The target was a bacterial Rieske 2Fe-2S domain-containing protein.

Target sequence: MSSKRRVRLAAVGDVAEGEGRVIETQGKELALFNVDGTYYVIDNMCAHRGGPLGEGELDGRIVSCPWHDWRWDVTTGANANNPAVKMACFPVTVEQGAIFVDLL

Starting nanobody, numbered sequentially rather than by an antibody scheme: EVQLVESGGGLVQPGRSLTLSCAASGFTFSSGSAGWYRQAPGKQRELVAAISSRRTDYIDSVRGRFTISRDNAKNSIYLQMNSLRPEDTALYYCARFGRGRGGGPGRRYWGQGTQVTVSS

Predicted starting complex, target first:
């Protein structure tokens, strides 16, 4: 029997539009972003050298890693300059005012 | 008003140590990511040490010699630099990595820098 782990991350409204947040849960570091009212979750550890993407500057759907300015599309996980390089993305659902993520 | 003030630079002989300090006003270091950059004459600015709530990172040439730290009570970050080498000569800057509006490096807060010169 396989199991998905669905985890509550935050309440709707905890992360304002245009903002991101680092959330530590279940032994993982995740970056939660609000892009125009839609929530996205990617791995928080930048693939370059582990900079915390949830602390990065978000411009539209593109976050810049605060350590070395690597740029990532938070909706797809793709690097903005080299789309073959991808961060892990995690499915998000919003139910009853809470934001959930599916972990593998 | 956001201000960052670096201090602790100087002229030292190879093999010696220095401690750089960066005091902030107008914001706090306590929950964010911060780092030390350096820029040698004719070179691009490079991040040499970074700190977040969970991790530190260093470029390979300073790993094991430099240590970044944070003192939340003083709203300051530090760079302990041991076993200094001539190639460490540079203007050293601290920076806080801001959450921001818009992208790009122009929104990062910078200090004026402190000069470290390593020469016999």
């Amino acid at each position: 029997m396989s199991s998905k782990r669905r985890v509550r991350l935050a309440a709707v409204g905890d992360v304002a539009e245009g903002e991101g947040r680092v959330i530590e849960t279940q032994g993982k570091e995740l970056a939660l972003f609000n892009v125009d009212g839609t929530y996205y979750v990617i791995d928080n550890m930048c693939a370059h050298r582990g900079g915390p993407l949830g602390e990065g500057e978000l411009d539209g759907r593109i976050v810049s890693c605060p350590w070395h300015d690597w740029r990532w599309d938070v909706t797809t996980g793709a690097n903005a300059n080299n789309p073959a390089v991808k961060m892990a993305c995690f499915p998000v659902t919003v139910e009853q005012g809470a934001i959930f993520v599916d972990l593998l | 008003e956001v201000q960052l003030v670096e201090s602790g630079g100087g002229l030292v002989q190879p093999g010696r140590s220095l401690t750089l300090s960066c005091a902030a006003s107008g914001f706090t270091f306590s929950s964010g990511s911060a780092g030390w950059y350096r820029q040698a004459p004719g070179k691009q600015r490079e991040l040499v040490a970074a700190i977040s709530s969970r991790r530190t990172d260093y470029i390979d040439s300073v790993r094991g010699r430099f240590t970044i730290s944070r003192d939340n009570a003083k709203n300051s970050i530090y760079l302990q630099m041991n076993s200094l080498r001539p190639e460490d000569t540079a203007l050293y800057y601290c920076a806080r990595f801001g959450r921001g509006r818009g992208g790009g490096p122009g929104r990062r807060y910078w200090g004026q820098g402190t000069q470290v010169t390593v020469s016999s």

All structures and binding outcomes here were computed predictions, not measurements.

## Step 1: positions 29 and 108

Introducing F to D at position 29 and R to K at position 108 greatly raised the binder's predicted affinity. Position 29 in CDR1 had no stable target contact before or after. In CDR3, K108 kept arginine's hydrogen bond to the target's P66 backbone but lost its salt bridge to D69. The gain may have been indirect, as binder S52 now met target W67 and binder S53 bonded to target E24. Both mutations were carried forward.

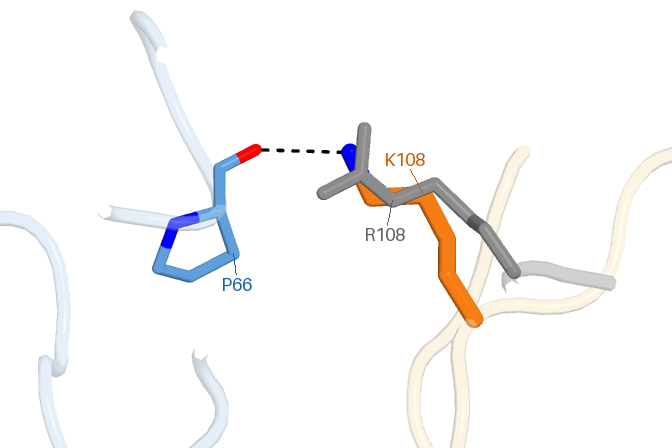
R to K at position 108 near target P66, with the old binder overlaid on the new pose (old side chain gray, new orange, target blue). The close-ups each come from a single predicted structure, whose polar contacts are dashed; only those that persist from model to model count as bonds in the text.

## Step 2: positions 33 and 97

Calculations indicated that S to A at position 33 with F to R at position 97 disfavored complex formation. R97 gained a hydrogen bond to the target's E55 backbone, but A33 lacked the hydroxyl that had bonded to E55, which may have contributed.

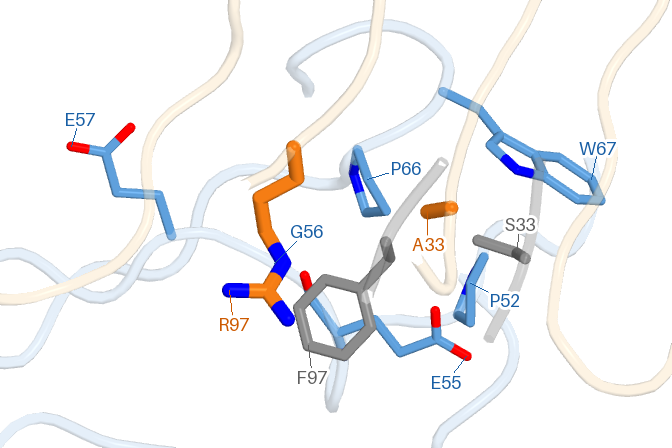
S to A at position 33 and F to R at position 97, near target E55, G56 and P66.

## Step 3: positions 55 and 108

Carrying R to G at position 55 and K to L at position 108, the binder was predicted to attach far less firmly. No reliable pose emerged. Glycine could not replace R55's salt bridge to target E29 or its packing against M45, a plausible cost.

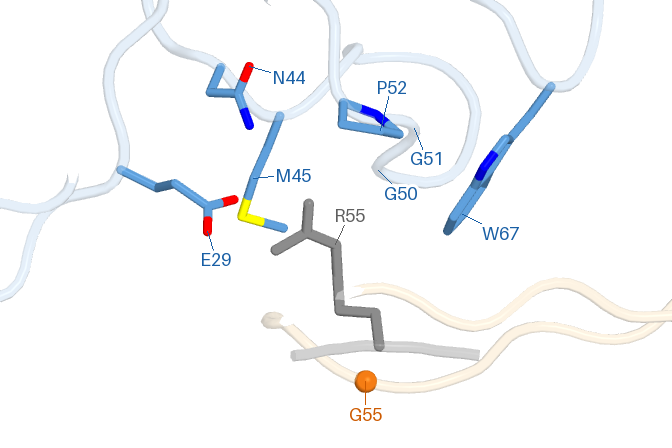
R to G at position 55, near target E29, M45 and G50.

## Step 4: positions 50 and 105

Mutating A to W at position 50 and P to Y at position 105 yielded a far weaker predicted grip than the best design so far. The binder could not be placed with confidence. Its A50 had rested against target W67, perhaps leaving no room for tryptophan.

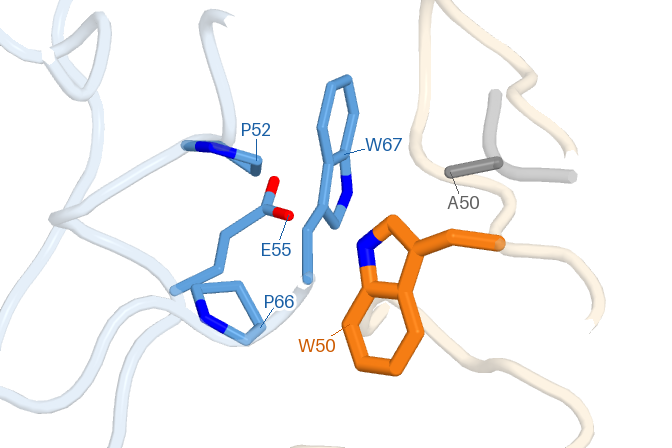
A to W at position 50, near target P52 and W67.

## Step 5: positions 31 and 104

The model suggested that S to E at position 31 with G to K at position 104 greatly hindered recognition. The old residues had grazed target E55 and E19, respectively; neither replacement held a contact. The pose shifted, and hydrogen bonds from binder S33 and S53 were lost.

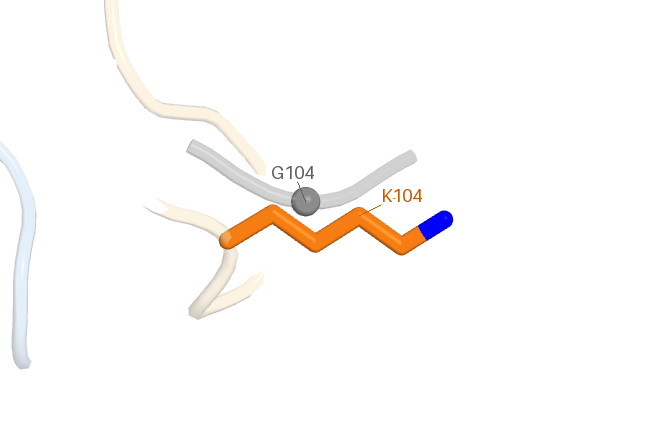
G to K at position 104, with the old binder overlaid on the new pose.

## Step 6: positions 97 and 108

Introducing F to R at position 97 and K to R at position 108 sharply lowered predicted affinity, leaving no trustworthy pose. R108 had been accommodated in the starting design, so suspicion fell more on replacing F97, whose ring had lain against target E55.

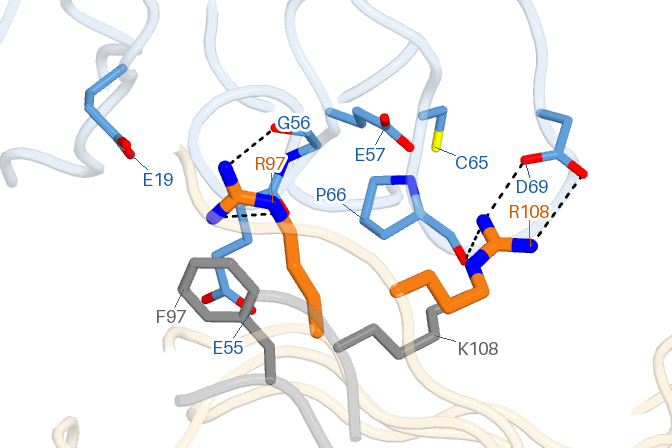
F to R at position 97 and K to R at position 108, near target E55, P66 and D69.

## Step 7: positions 57 and 105

By calculation, D to W at position 57 with P to Y at position 105 disfavored the complex. W57 reached target H68 but gave up the salt bridge to R49, while Y105 added hydrogen bonds to the target backbone at G20 and G54. Losses elsewhere, including binder R54's salt bridge to target E29, may have outweighed these gains.

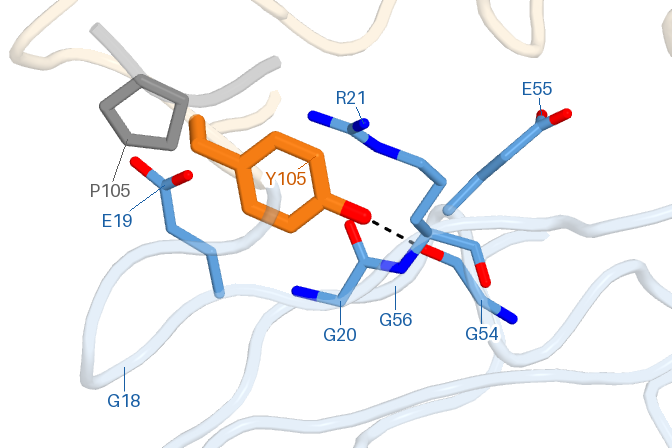
P to Y at position 105, near target E19, G20 and G54.

## Step 8: positions 33 and 53

With S to R at position 33 and S to H at position 53, the binder was expected to attach much less firmly. Its placement was uncertain. The serines had hydrogen-bonded to target E55 and E24, where larger side chains may not have fitted.

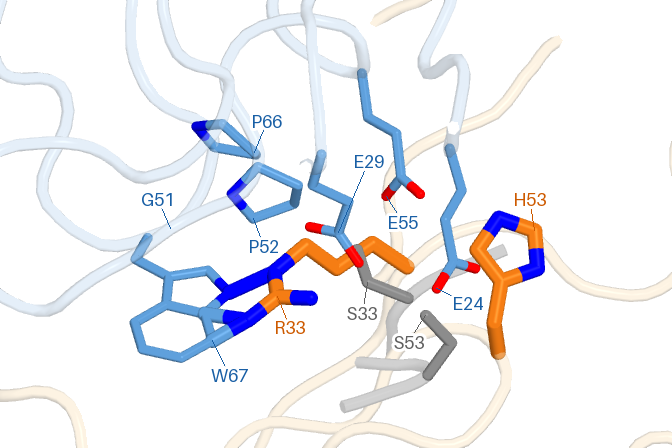
S to R at position 33 and S to H at position 53, near target E24 and E55.

## Step 9: positions 97 and 108

Mutating F to L at position 97 and K to I at position 108 gave a much looser modelled grip. L97 touched target P66 instead of E55. I108, with no side-chain donor, lost lysine's hydrogen bond to the target's P66 backbone, a likely part of the penalty.

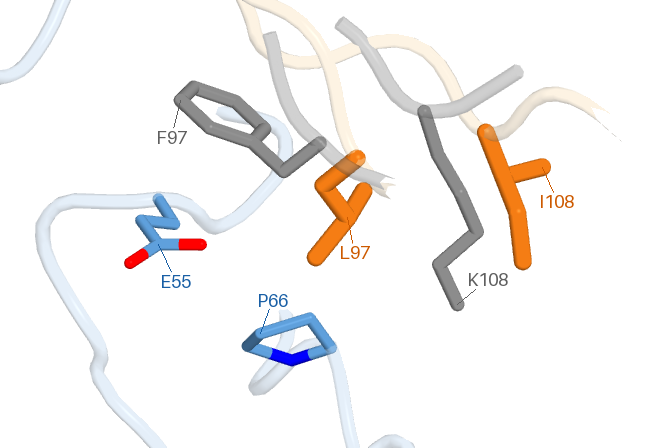
F to L at position 97 and K to I at position 108, near target E55 and P66.

## Step 10: positions 33 and 97

Modelling suggested that S to L at position 33 with F to L at position 97 severely hindered recognition. No dependable pose was found. L33 could not supply serine's side-chain hydrogen bond and probably made a poor neighbor for the target's charged E55.

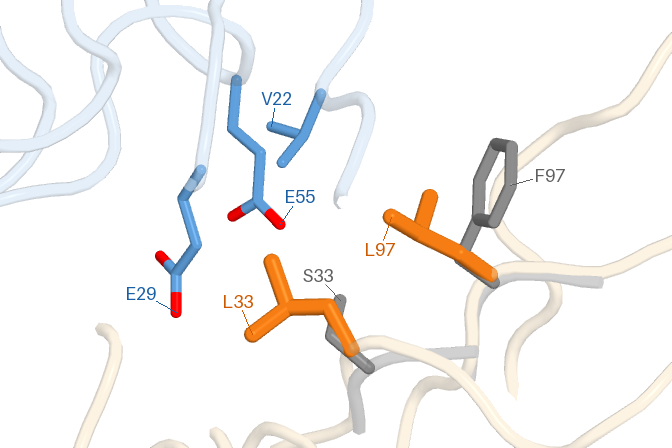
S to L at position 33 and F to L at position 97, with target V22, E29 and E55 and the old binder overlaid on the new pose.

## Step 11: positions 57 and 106

Introducing D to Y at position 57 and G to N at position 106 greatly raised predicted affinity. Y57 gave up a salt bridge but lay across target R49, W67 and H68. Where G106 had made no lasting contact, N106 hydrogen-bonded to the target backbone at G20, G54 and G56, a role well suited to an amide. Framework Y37 also gained a bond to the target's W67 backbone. Neither mutation was tested alone, and both were carried forward.

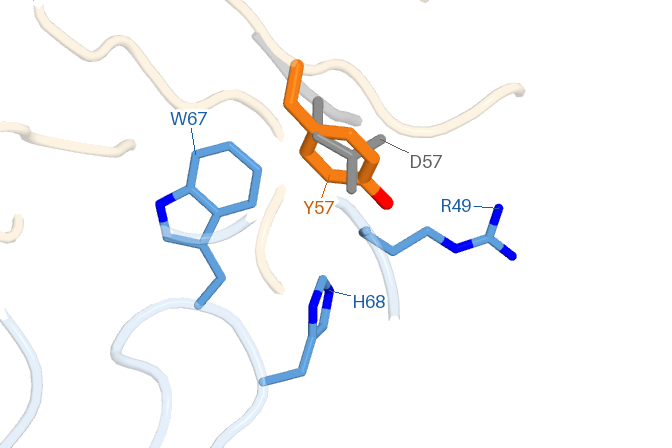
D to Y at position 57, near target R49, W67 and H68.

## Step 12: positions 50 and 99

Calculations indicated that A to F at position 50 with R to W at position 99 strongly disfavored binding relative to the new best design so far. F50 touched target P52 as well as W67, while W99 lost arginine's contact with target R21. The pose moved, possibly pushed by the bulk at 50, and binder S33 and Y37 lost hydrogen bonds.

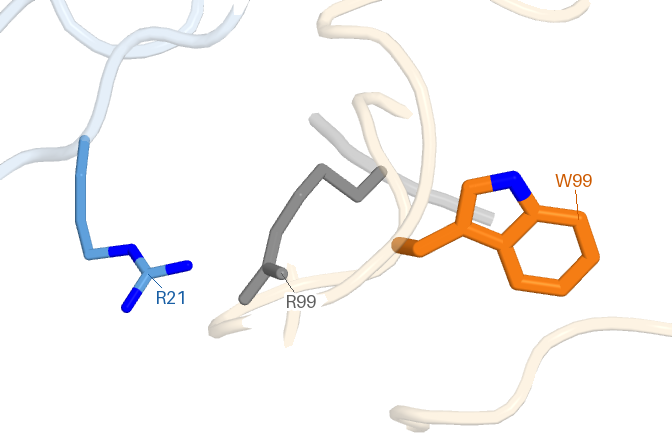
R to W at position 99, with target R21.

## Step 13: positions 50 and 55

Carrying A to R at position 50 and R to N at position 55, the binder was predicted to hold far less firmly, with no convincing pose. R50 may have crowded target W67, and neutral N55 could not retain the salt bridge to target E29.

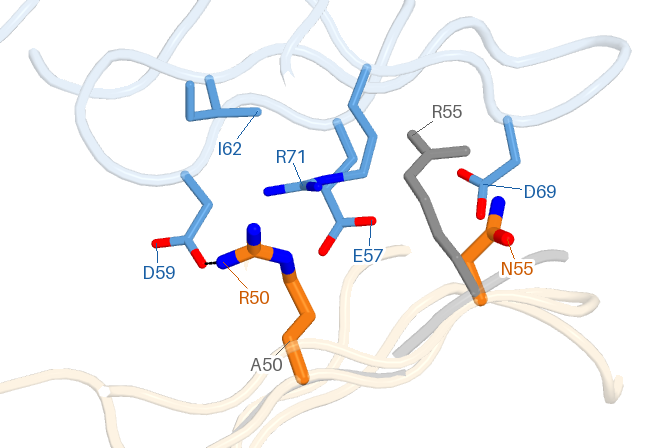
A to R at position 50 and R to N at position 55, with target E57, D59 and D69 and the old binder overlaid on the new pose.

## Step 14: positions 32 and 98

Mutating G to K at both positions 32 and 98 yielded a far weaker computed grip. Both glycines had brushed target E55. K32 packed against it without a salt bridge, and K98 found no steady partner. The added bulk may have disturbed binder S33 and F97, which each lost a contact.

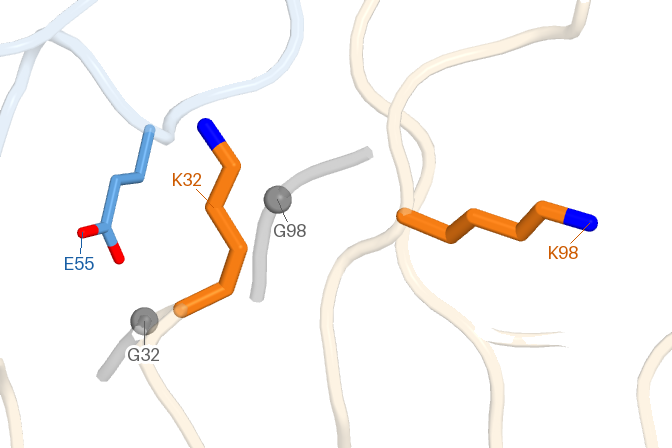
G to K at positions 32 and 98, near target E55.

## Step 15: positions 32 and 55

The model suggested that G to R at position 32 with R to W at position 55 hindered recognition. R32 leaned on target E55. W55 kept contacts with target M45 and G50 and reached W67, but this packing apparently did not repay losses such as the E29 salt bridge.

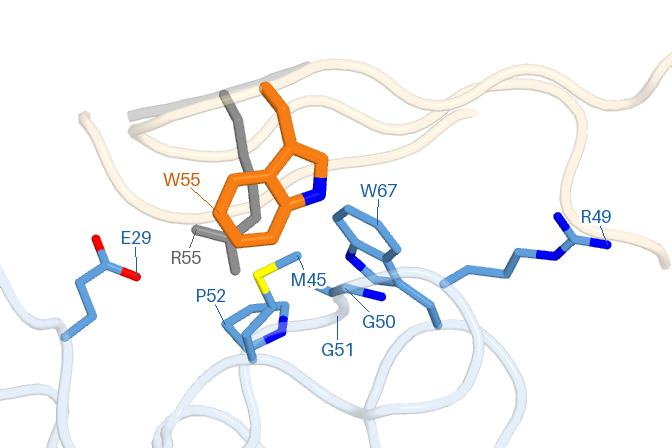
R to W at position 55, near target E29, M45, G50 and W67.

## Step 16: positions 33 and 104

Introducing S to A at position 33 and G to S at position 104 steeply lowered predicted affinity. A33 kept its backbone hydrogen bond to target E55 but lost the side-chain one. S104 lost glycine's backbone bond to target E19, perhaps because the loop needed glycine's flexibility.

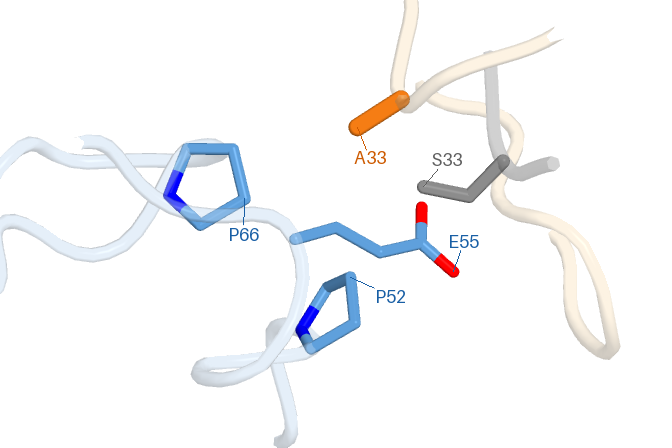
S to A at position 33, near target P52, E55 and P66.

## Step 17: positions 57 and 97

In the calculations, Y to Q at position 57 with F to Y at position 97 strongly disfavored complex formation. Q57 bonded to the target's R49 backbone but no longer packed against R49 or H68. Y97 left target W67 for G56 and E57. Reduced aromatic packing was a plausible cause.

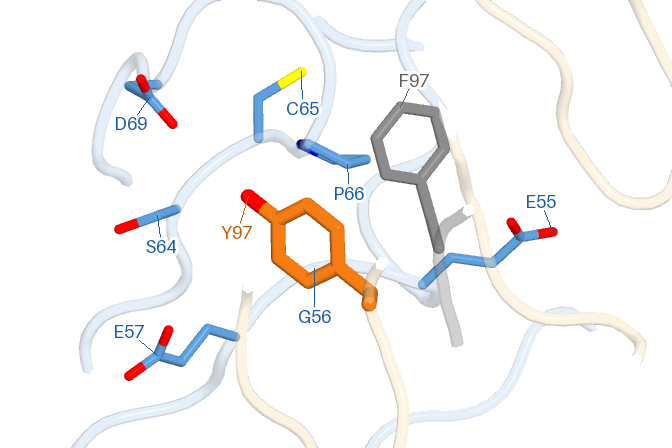
F to Y at position 97, near target G56, E57 and P66.

## Step 18: positions 105 and 107

Carrying P to K at position 105 and R to S at position 107, the binder was predicted to attach about as firmly. K105 rested against target G18, which proline had only skimmed, and S107 just reached target E57, where arginine had held no contact. Both positions seemed peripheral, and the mutations were not kept.

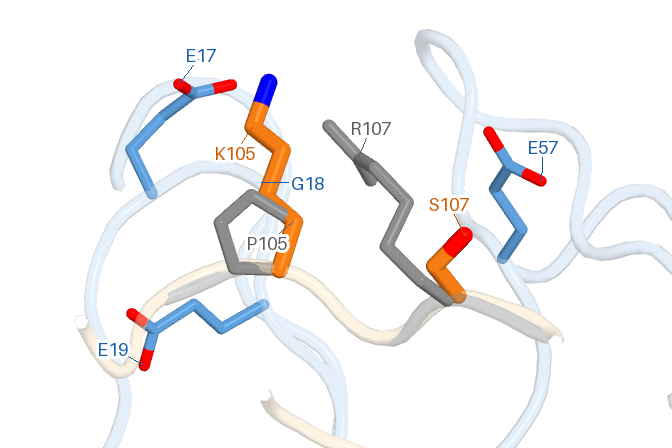
P to K at position 105 and R to S at position 107, near target G18 and E57.

## What the predictions favored

The best design overall combined the mutations of steps 1 and 11 and was predicted to bind far better than the start.

Final sequence: EVQLVESGGGLVQPGRSLTLSCAASGFTDSSGSAGWYRQAPGKQRELVAAISSRRTYYIDSVRGRFTISRDNAKNSIYLQMNSLRPEDTALYYCARFGRGRGGGPNRKYWGQGTQVTVSS

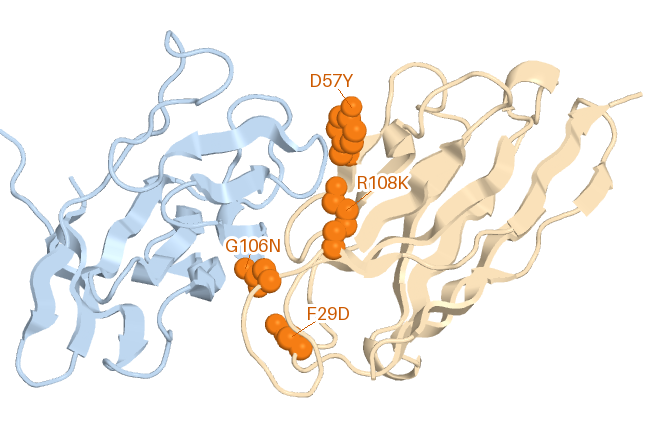
The whole final complex, with the target pale blue, the binder pale orange and the mutated side chains as orange spheres.

The predictions favored a binder that covered target P66, W67 and H68 with aromatic Y57 and F97, nonpolar L47 and a small A50. The target's acidic residues suited small hydroxyls and arginines: binder S33 for target E55, binder S53 and R54 for target E24, and binder R54 and R55 for target E29. The target backbone called for hydrogen-bond donors, supplied by binder Y37, N106 and K108.

Because mutations came in pairs, single-position preferences remained inferences. Binder positions 105 and 107 tolerated lysine and serine, respectively. The predictions argued against bulk at 50, aliphatic residues at 108, replacing S33, R55 or F97, and adding side chains to the glycines at 32, 98 and 104.